Nanobody changes against a helix-turn-helix regulator

The target is a helix-turn-helix transcriptional regulator from Micrococcales, or possibly one domain of it.

Target sequence: MPDSSTTPRGRTGRGDAPSPIRCHLDEVLAARGMTLTELSREAGISVTNLSLLKNNHVRAIRYSTLEALCRVLDCQPGDLLTHLADGEDPA

Starting nanobody: EVQLVESGGGVVQPGGSLRLSCVASRIISRLDLAAWYRQTPGNQRDWLATIFPSGKIAYADSVKGRFTVSRDNAKNTVYLQMNSLRPEDTALYYCRDPRRDYWGQGTLVTVSS

Predicted complex (target, then binder):
Amino acid sequence: MPDSSTTPRGRTGRGDAPSPIRCHLDEVLAARGMTLTELSREAGISVTNLSLLKNNHVRAIRYSTLEALCRVLDCQPGDLLTHLADGEDPA
Amino acid sequence: EVQLVESGGGVVQPGGSLRLSCVASRIISRLDLAAWYRQTPGNQRDWLATIFPSGKIAYADSVKGRFTVSRDNAKNTVYLQMNSLRPEDTALYYCRDPRRDYWGQGTLVTVSS
Repeated sequence: MPDSSTTPRGRTGRGDAPSPIRCHLDEVLAARGMTLTELSREAGISVTNLSLLKNNHVRAIRYSTLEALCRVLDCQPGDLLTHLADGEDPA
Repeated sequence: EVQLVESGGGVVQPGGSLRLSCVASRIISRLDLAAWYRQTPGNQRDWLATIFPSGKIAYADSVKGRFTVSRDNAKNTVYLQMNSLRPEDTALYYCRDPRRDYWGQGTLVTVSS
């Protein structure tokens, strides 16, 4: 995870561009009336890992993690993750 | 640059109905994840409902059974049908696109006798 790239956008230590894959865990948690801590307990996923996912700081998600989230949150993978294609946020 | 425009607010008597619209700019190719919020003066914005890409719709308990969300993909528009309105529903109503973190400017709903 070392990354010394100098990019135009700030990041924790690296200035990586935002991922075009967006996580909507906040929206799903709100719909369920559930906190991140409660999700951590029910899904068996650390609060740290959930926080990284929620804030788009991950580069990968295991299918087992995705399955646990969908099961506990009663949602589809596409409710949690969306792709922001070129041209959807134009200038 | 305006990305989301709410409309349909107005003054209505208790027990009345209104339909709010949220029209996304043509630049937004698909408004498939959208949420409605409302705000009274001096308070935080309250979540009301979300429509998800799967088609699942969730509602806050305070509006469940009275409010209905729908989507018209051809018009890139999300609606909030509000029935059985109460004075407590008086607020500024906002549409949000969580994929892009866009908010509209809001449309005012006043429920008064």

The target's site includes a helical face bearing Glu27, Val28, Ala31 and Arg32, the neighbouring Arg22 and His24, and much of the stretch from Cys75 to Glu88. All structures and binding outcomes here come from computation, and none is measured.

Numbering runs sequentially along each chain, without an antibody scheme. Every change is to the nanobody, and each mutant is made from and compared with the parent sequence, the best design so far.

1. Phe52 in CDR2 rests against target Glu27, Val28, Ala31 and Asp79. What does Phe52→Asp do? Prediction: Binding is much weaker, and no reliable pose emerges. The change probably sacrifices hydrophobic packing while putting a negative charge near two acidic residues.

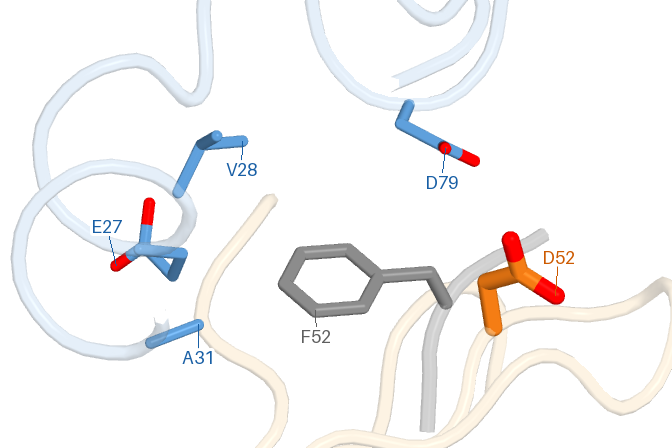
Phe52→Asp laid onto the parent's pose near target Glu27, Val28, Ala31 and Asp79, with the old side chain gray, the new one orange and target residues blue. Throughout, dashed lines are the polar contacts of just the one model drawn; the text counts only contacts that most of the models share.

2. Lys56 in CDR2 hydrogen-bonds to the target's Asp74 backbone. Arg99 in CDR3 contacts target His24 and hydrogen-bonds with Arg22, Thr82 and His83. How does Lys56→Leu + Arg99→Tyr fare? Prediction: This mutant binds more weakly. Its placement is uncertain; lost hydrogen bonds may matter, but neither change can be singled out.

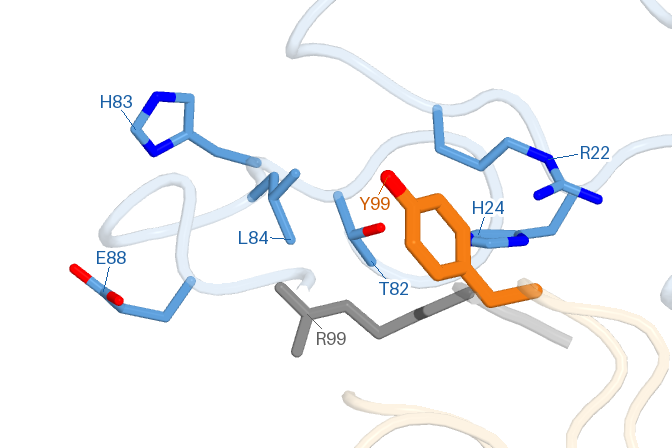
Arg99→Tyr with target Arg22, His24, Thr82 and His83.

3. Near Lys56 and its backbone bond, Ala58 of CDR2 lies against target Ala31. What follows from Lys56→Phe + Ala58→Tyr? Prediction: Weaker binding, again without a dependable pose. Tyrosine may crowd a close fit, although the lost lysine bond could also contribute.

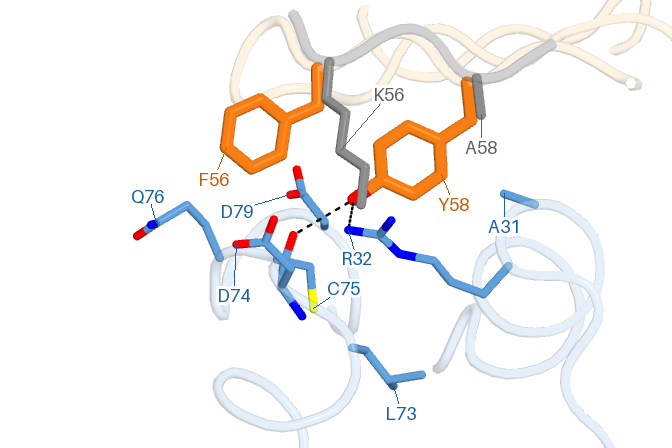
Lys56→Phe + Ala58→Tyr with target Ala31, Arg32 and Asp74.

4. Pro53 in CDR2 grazes target Gly78, Asp79 and Thr82, while Pro98 in CDR3 leans on Glu27. What about Pro53→Ser + Pro98→Leu? Prediction: Binding weakens sharply, and the model cannot place the mutant with confidence. Proline restricts the backbone, so either replacement might disturb a loop's shape.

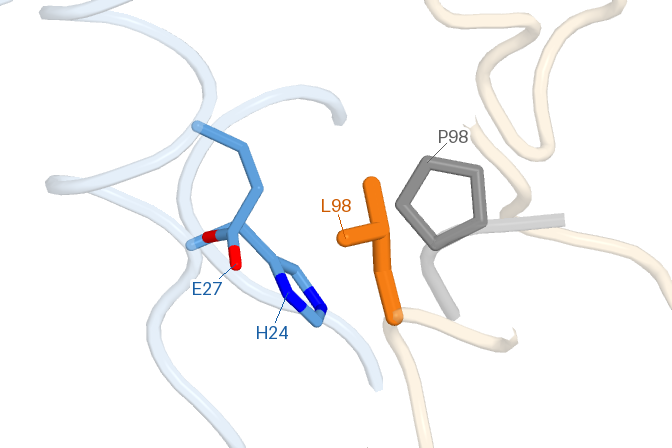
Pro98→Leu with target His24 and Glu27.

5. Leu33 in CDR1 touches target His24. What is the effect of Leu33→Phe? Prediction: Binding is stronger, and this mutant becomes the parent sequence. Phe33 keeps His24 and also reaches target Glu27 and Thr82, suggesting that the ring fills space leucine leaves open. Nanobody Tyr37 and Thr50 gain hydrogen bonds to Glu27, while Arg99 stops packing against His24.

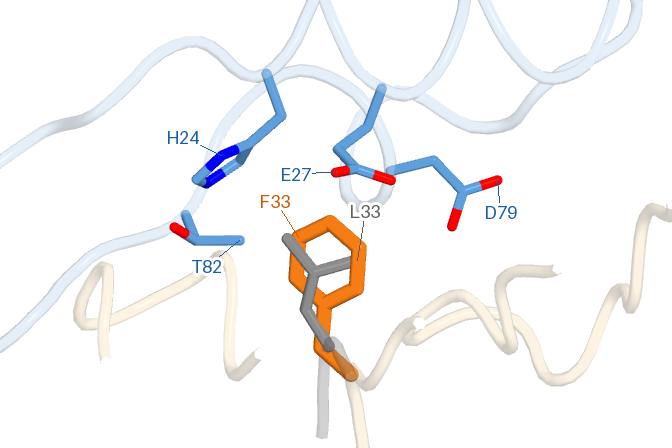
Leu33→Phe with target His24, Glu27 and Thr82.

6. Phe52 spans target Glu27, Val28, Ala31 and Asp79. How does Phe52→Met compare? Prediction: The result is weaker binding. Methionine retains only Val28 and Asp79, and despite some new packing elsewhere in CDR2, the hydrogen bonds from nanobody Tyr37 and Lys56 disappear. A flexible chain seems to cover this patch less well than a broad ring.

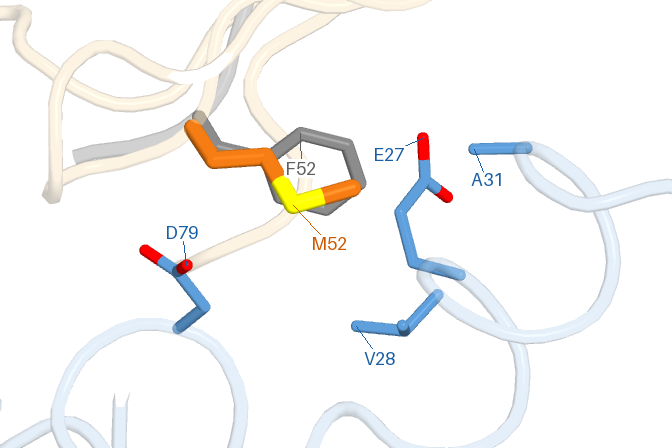
Phe52→Met with target Glu27, Val28, Ala31 and Asp79.

7. Neither Ile28 in CDR1 nor Tyr102 in CDR3 makes lasting contact with the target. What does Ile28→Thr + Tyr102→Ile do? Prediction: Binding strengthens, and both changes enter the parent sequence. The new residues also stay clear of the target, though nanobody Pro53 now settles against target Gly78. The contacts offer no clear explanation for the gain.

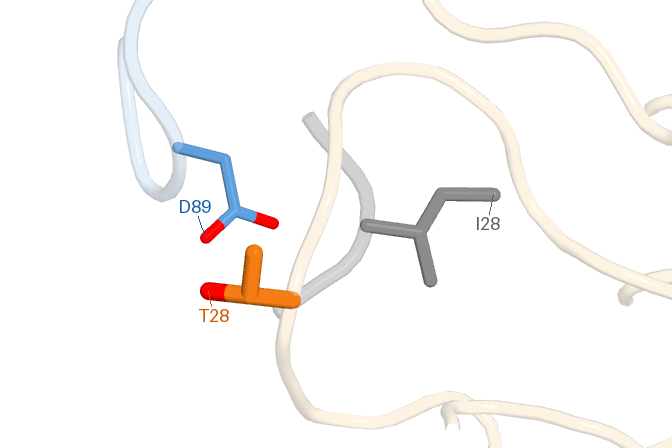
Ile28→Thr near target Asp89, with the parent laid onto the mutant's pose.

8. Arg26 in CDR1 brushes target Asp89, and Asp101 in CDR3 brushes Arg22. What comes of Arg26→Tyr + Asp101→Arg? Prediction: Binding is about the same, so the parent sequence stays. Tyr26 finds no stable partner. Arg101 hydrogen-bonds to the target's Cys23 backbone but approaches the positive Arg22, so attraction and repulsion may cancel.

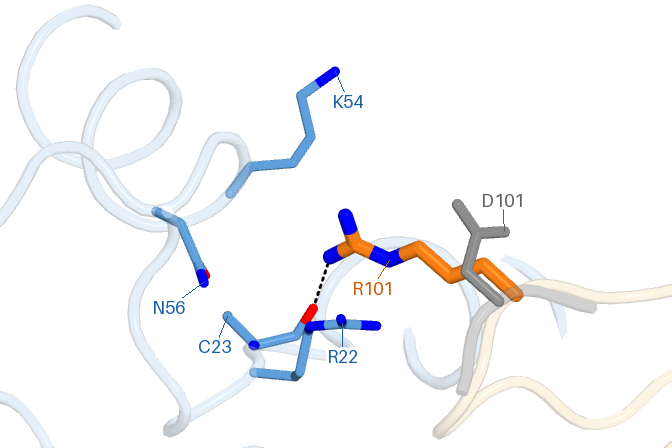
Asp101→Arg with target Arg22 and Cys23.

9. Lys56 now forms both a backbone hydrogen bond and a salt bridge with target Asp74. How does Lys56→Trp fare? Prediction: This mutant binds more strongly and takes over as the parent sequence. Tryptophan lies across target Val28, Ala31, Arg32 and Cys75. Burying this largely nonpolar patch apparently outweighs the lost polar bonds, which must compete with water.

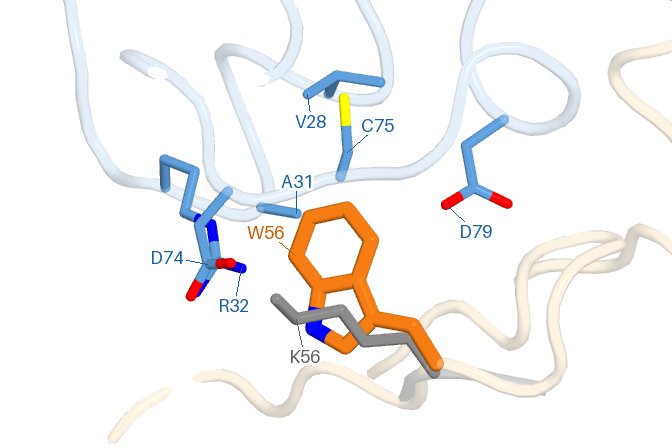
Lys56→Trp with target Val28, Ala31, Arg32, Asp74 and Cys75.

10. Ala58 meets target Ala31, while Arg99 lies along target Thr82 and Leu84 and bonds to the His83 backbone. What about Ala58→Ser + Arg99→Asp? Prediction: Binding is weaker. Ser58 adds a hydrogen bond to the Ala31 backbone, and Asp99 bonds with target Arg22, His24 and Thr82. However, the His83 and Leu84 contacts vanish, and nanobody Phe33 leaves Thr82. The new bonds may not repay those losses.

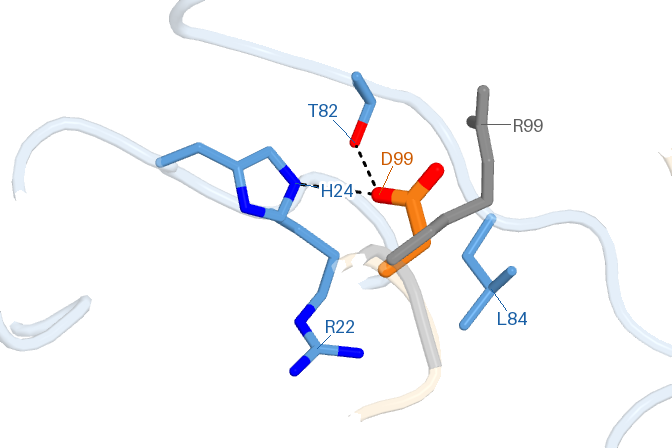
Ala58→Ser + Arg99→Asp, shown at position 99 with target Arg22, His24, Thr82 and Leu84 and the parent laid onto the mutant's pose.

11. Arg26 now skims target Gly87, and Pro98 sits against Glu27. What follows from Arg26→Asn + Pro98→His? Prediction: Binding hardly shifts, and neither change is kept. Asn26 only grazes target Asp89. His98 preserves the Glu27 contact, perhaps explaining the tolerance, although nanobody Phe33 loses its packing there and Arg96 its salt bridge.

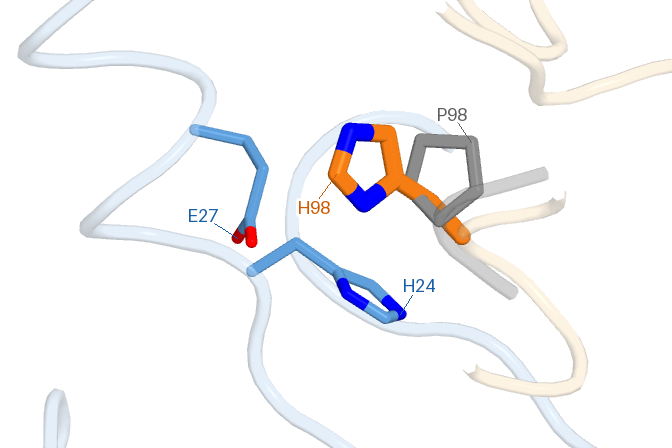
Pro98→His with target His24 and Glu27.

12. Trp56 covers target Val28, Ala31, Arg32 and Cys75, with Ala58 also on Ala31. What does Trp56→His + Ala58→Gln do? Prediction: Far weaker binding results. Gln58 still meets Ala31, but His56 merely brushes target Asp79. Uncovering the patch is a likely cause, and glutamine's bulk may add to it.

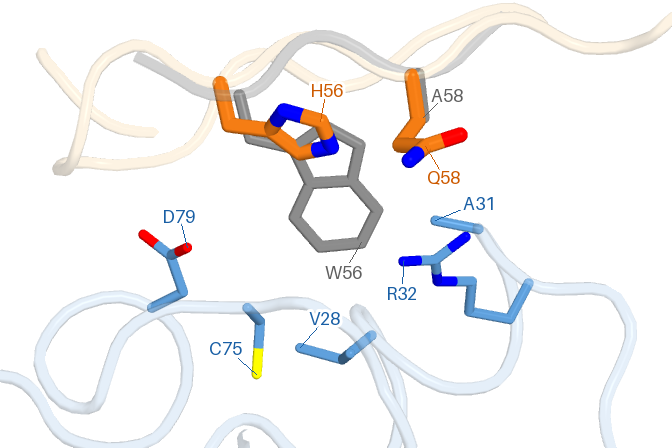
Trp56→His + Ala58→Gln with target Val28, Ala31, Arg32, Cys75 and Asp79.

13. Arg30 in CDR1 has no regular partner, whereas Phe52 contacts target Glu27, Val28, Ala31 and Asp79. How does Arg30→His + Phe52→Val compare? Prediction: Binding is much weaker. His30 remains unengaged, and Val52 reaches only Asp79. Nanobody Trp56 gains a hydrogen bond to Asp79, but Phe33 loses target Thr82. The missing ring is the likelier cause, consistent with the other position 52 mutants.

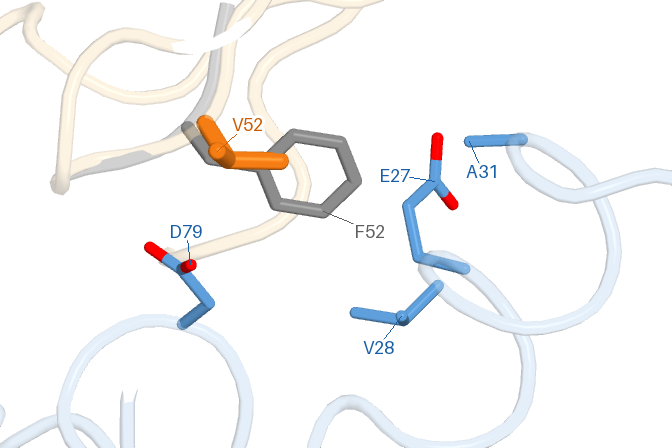
Phe52→Val with target Glu27, Val28, Ala31 and Asp79.

14. Ala58 presses its methyl group against target Ala31. What is the effect of Ala58→Tyr alone? Prediction: Binding becomes far weaker. Tyr58 still touches Ala31 but gains no other partner. The contacts show no clear cause, though a large ring may fit poorly so close to the helix.

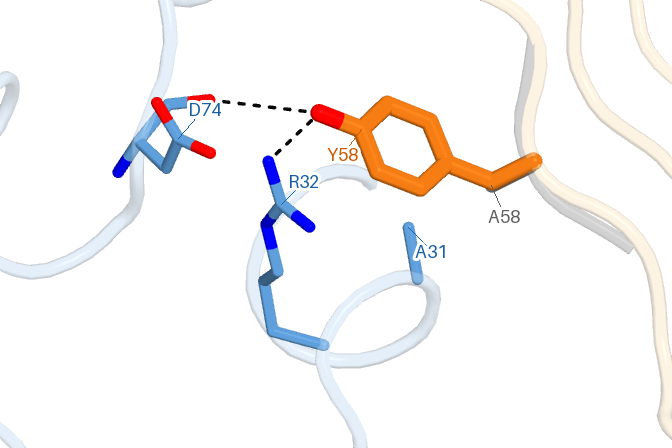
Ala58→Tyr with target Ala31, Arg32 and Asp74.

15. Trp56 lies on target Val28, Ala31, Arg32 and Cys75, while Ile102 has no steady contact. What comes of Trp56→Ala + Ile102→Tyr? Prediction: This mutant binds much more weakly. Ala56 no longer holds the target, and the restored Tyr102 just skims target Asp89. Lost tryptophan packing probably dominates, though the reversal at 102 may contribute.

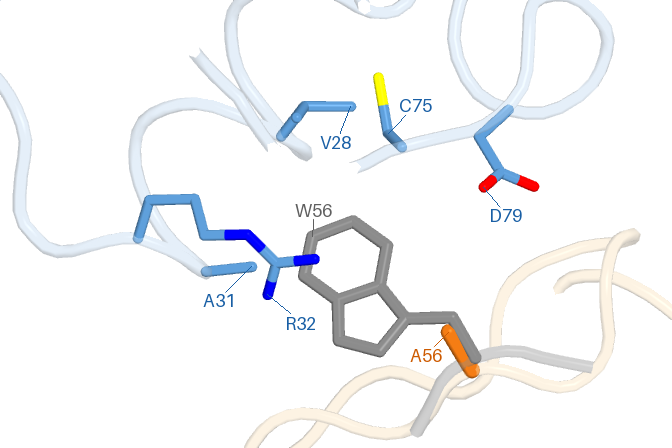
Trp56→Ala with target Val28, Ala31, Arg32 and Cys75.

16. Trp56 stretches from target Val28 and Ala31 to Arg32 and Cys75. How does Trp56→Tyr fare? Prediction: Binding is weaker. Tyrosine packs and hydrogen-bonds with Arg32 alone, and nanobody Arg99 loses target His83 and Leu84. A single ring appears too small to span the patch.

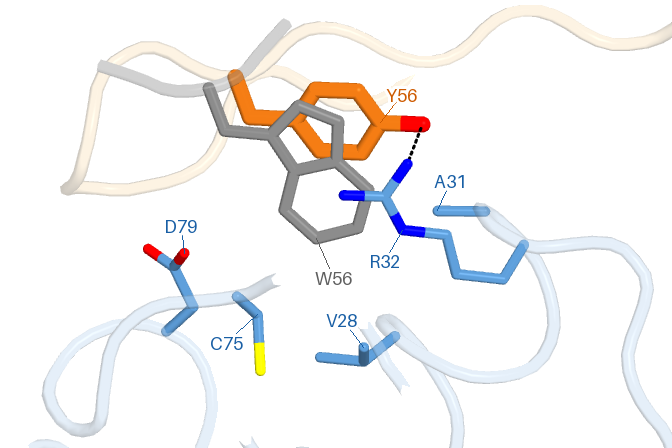
Trp56→Tyr with target Val28, Ala31, Arg32 and Cys75.

The best design is mutant 9, carrying Ile28→Thr + Leu33→Phe + Lys56→Trp + Tyr102→Ile. Its predicted binding is much stronger than the starting nanobody's, and its interface is modelled with confidence.

Final nanobody: EVQLVESGGGVVQPGGSLRLSCVASRITSRLDFAAWYRQTPGNQRDWLATIFPSGWIAYADSVKGRFTVSRDNAKNTVYLQMNSLRPEDTALYYCRDPRRDIWGQGTLVTVSS

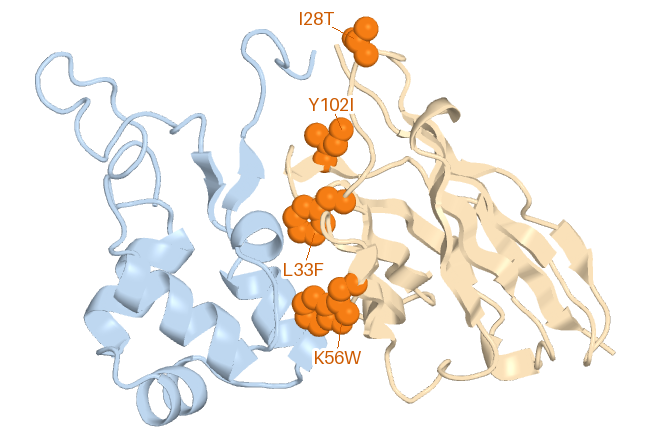
The final complex, with the target pale blue, the nanobody pale orange and side chains that differ from the start as orange spheres.

The predictions favor broad aromatic side chains at three nanobody positions: Phe33 against target His24, Glu27 and Thr82; Phe52 across Glu27, Val28, Ala31 and Asp79; and Trp56 over Val28, Ala31, Arg32 and Cys75. Beside them, a small Ala58 suits the approach to target Ala31.

Around this core, the modelled interface uses nanobody Ser54 to hydrogen-bond with target Asp79, Arg96 to pair with Glu27, and the long Arg99 to reach Thr82, His83 and Leu84. Arg99 is only ever replaced alongside another change, so its value is less certain, as are the separate contributions of Thr28 and Ile102.

The predictions argue against smaller, flexible or acidic replacements at 52, smaller side chains at 56, bulk at 58, and replacing both prolines at 53 and 98. On this target, they generally favor keeping close packing over trading it for extra hydrogen bonds.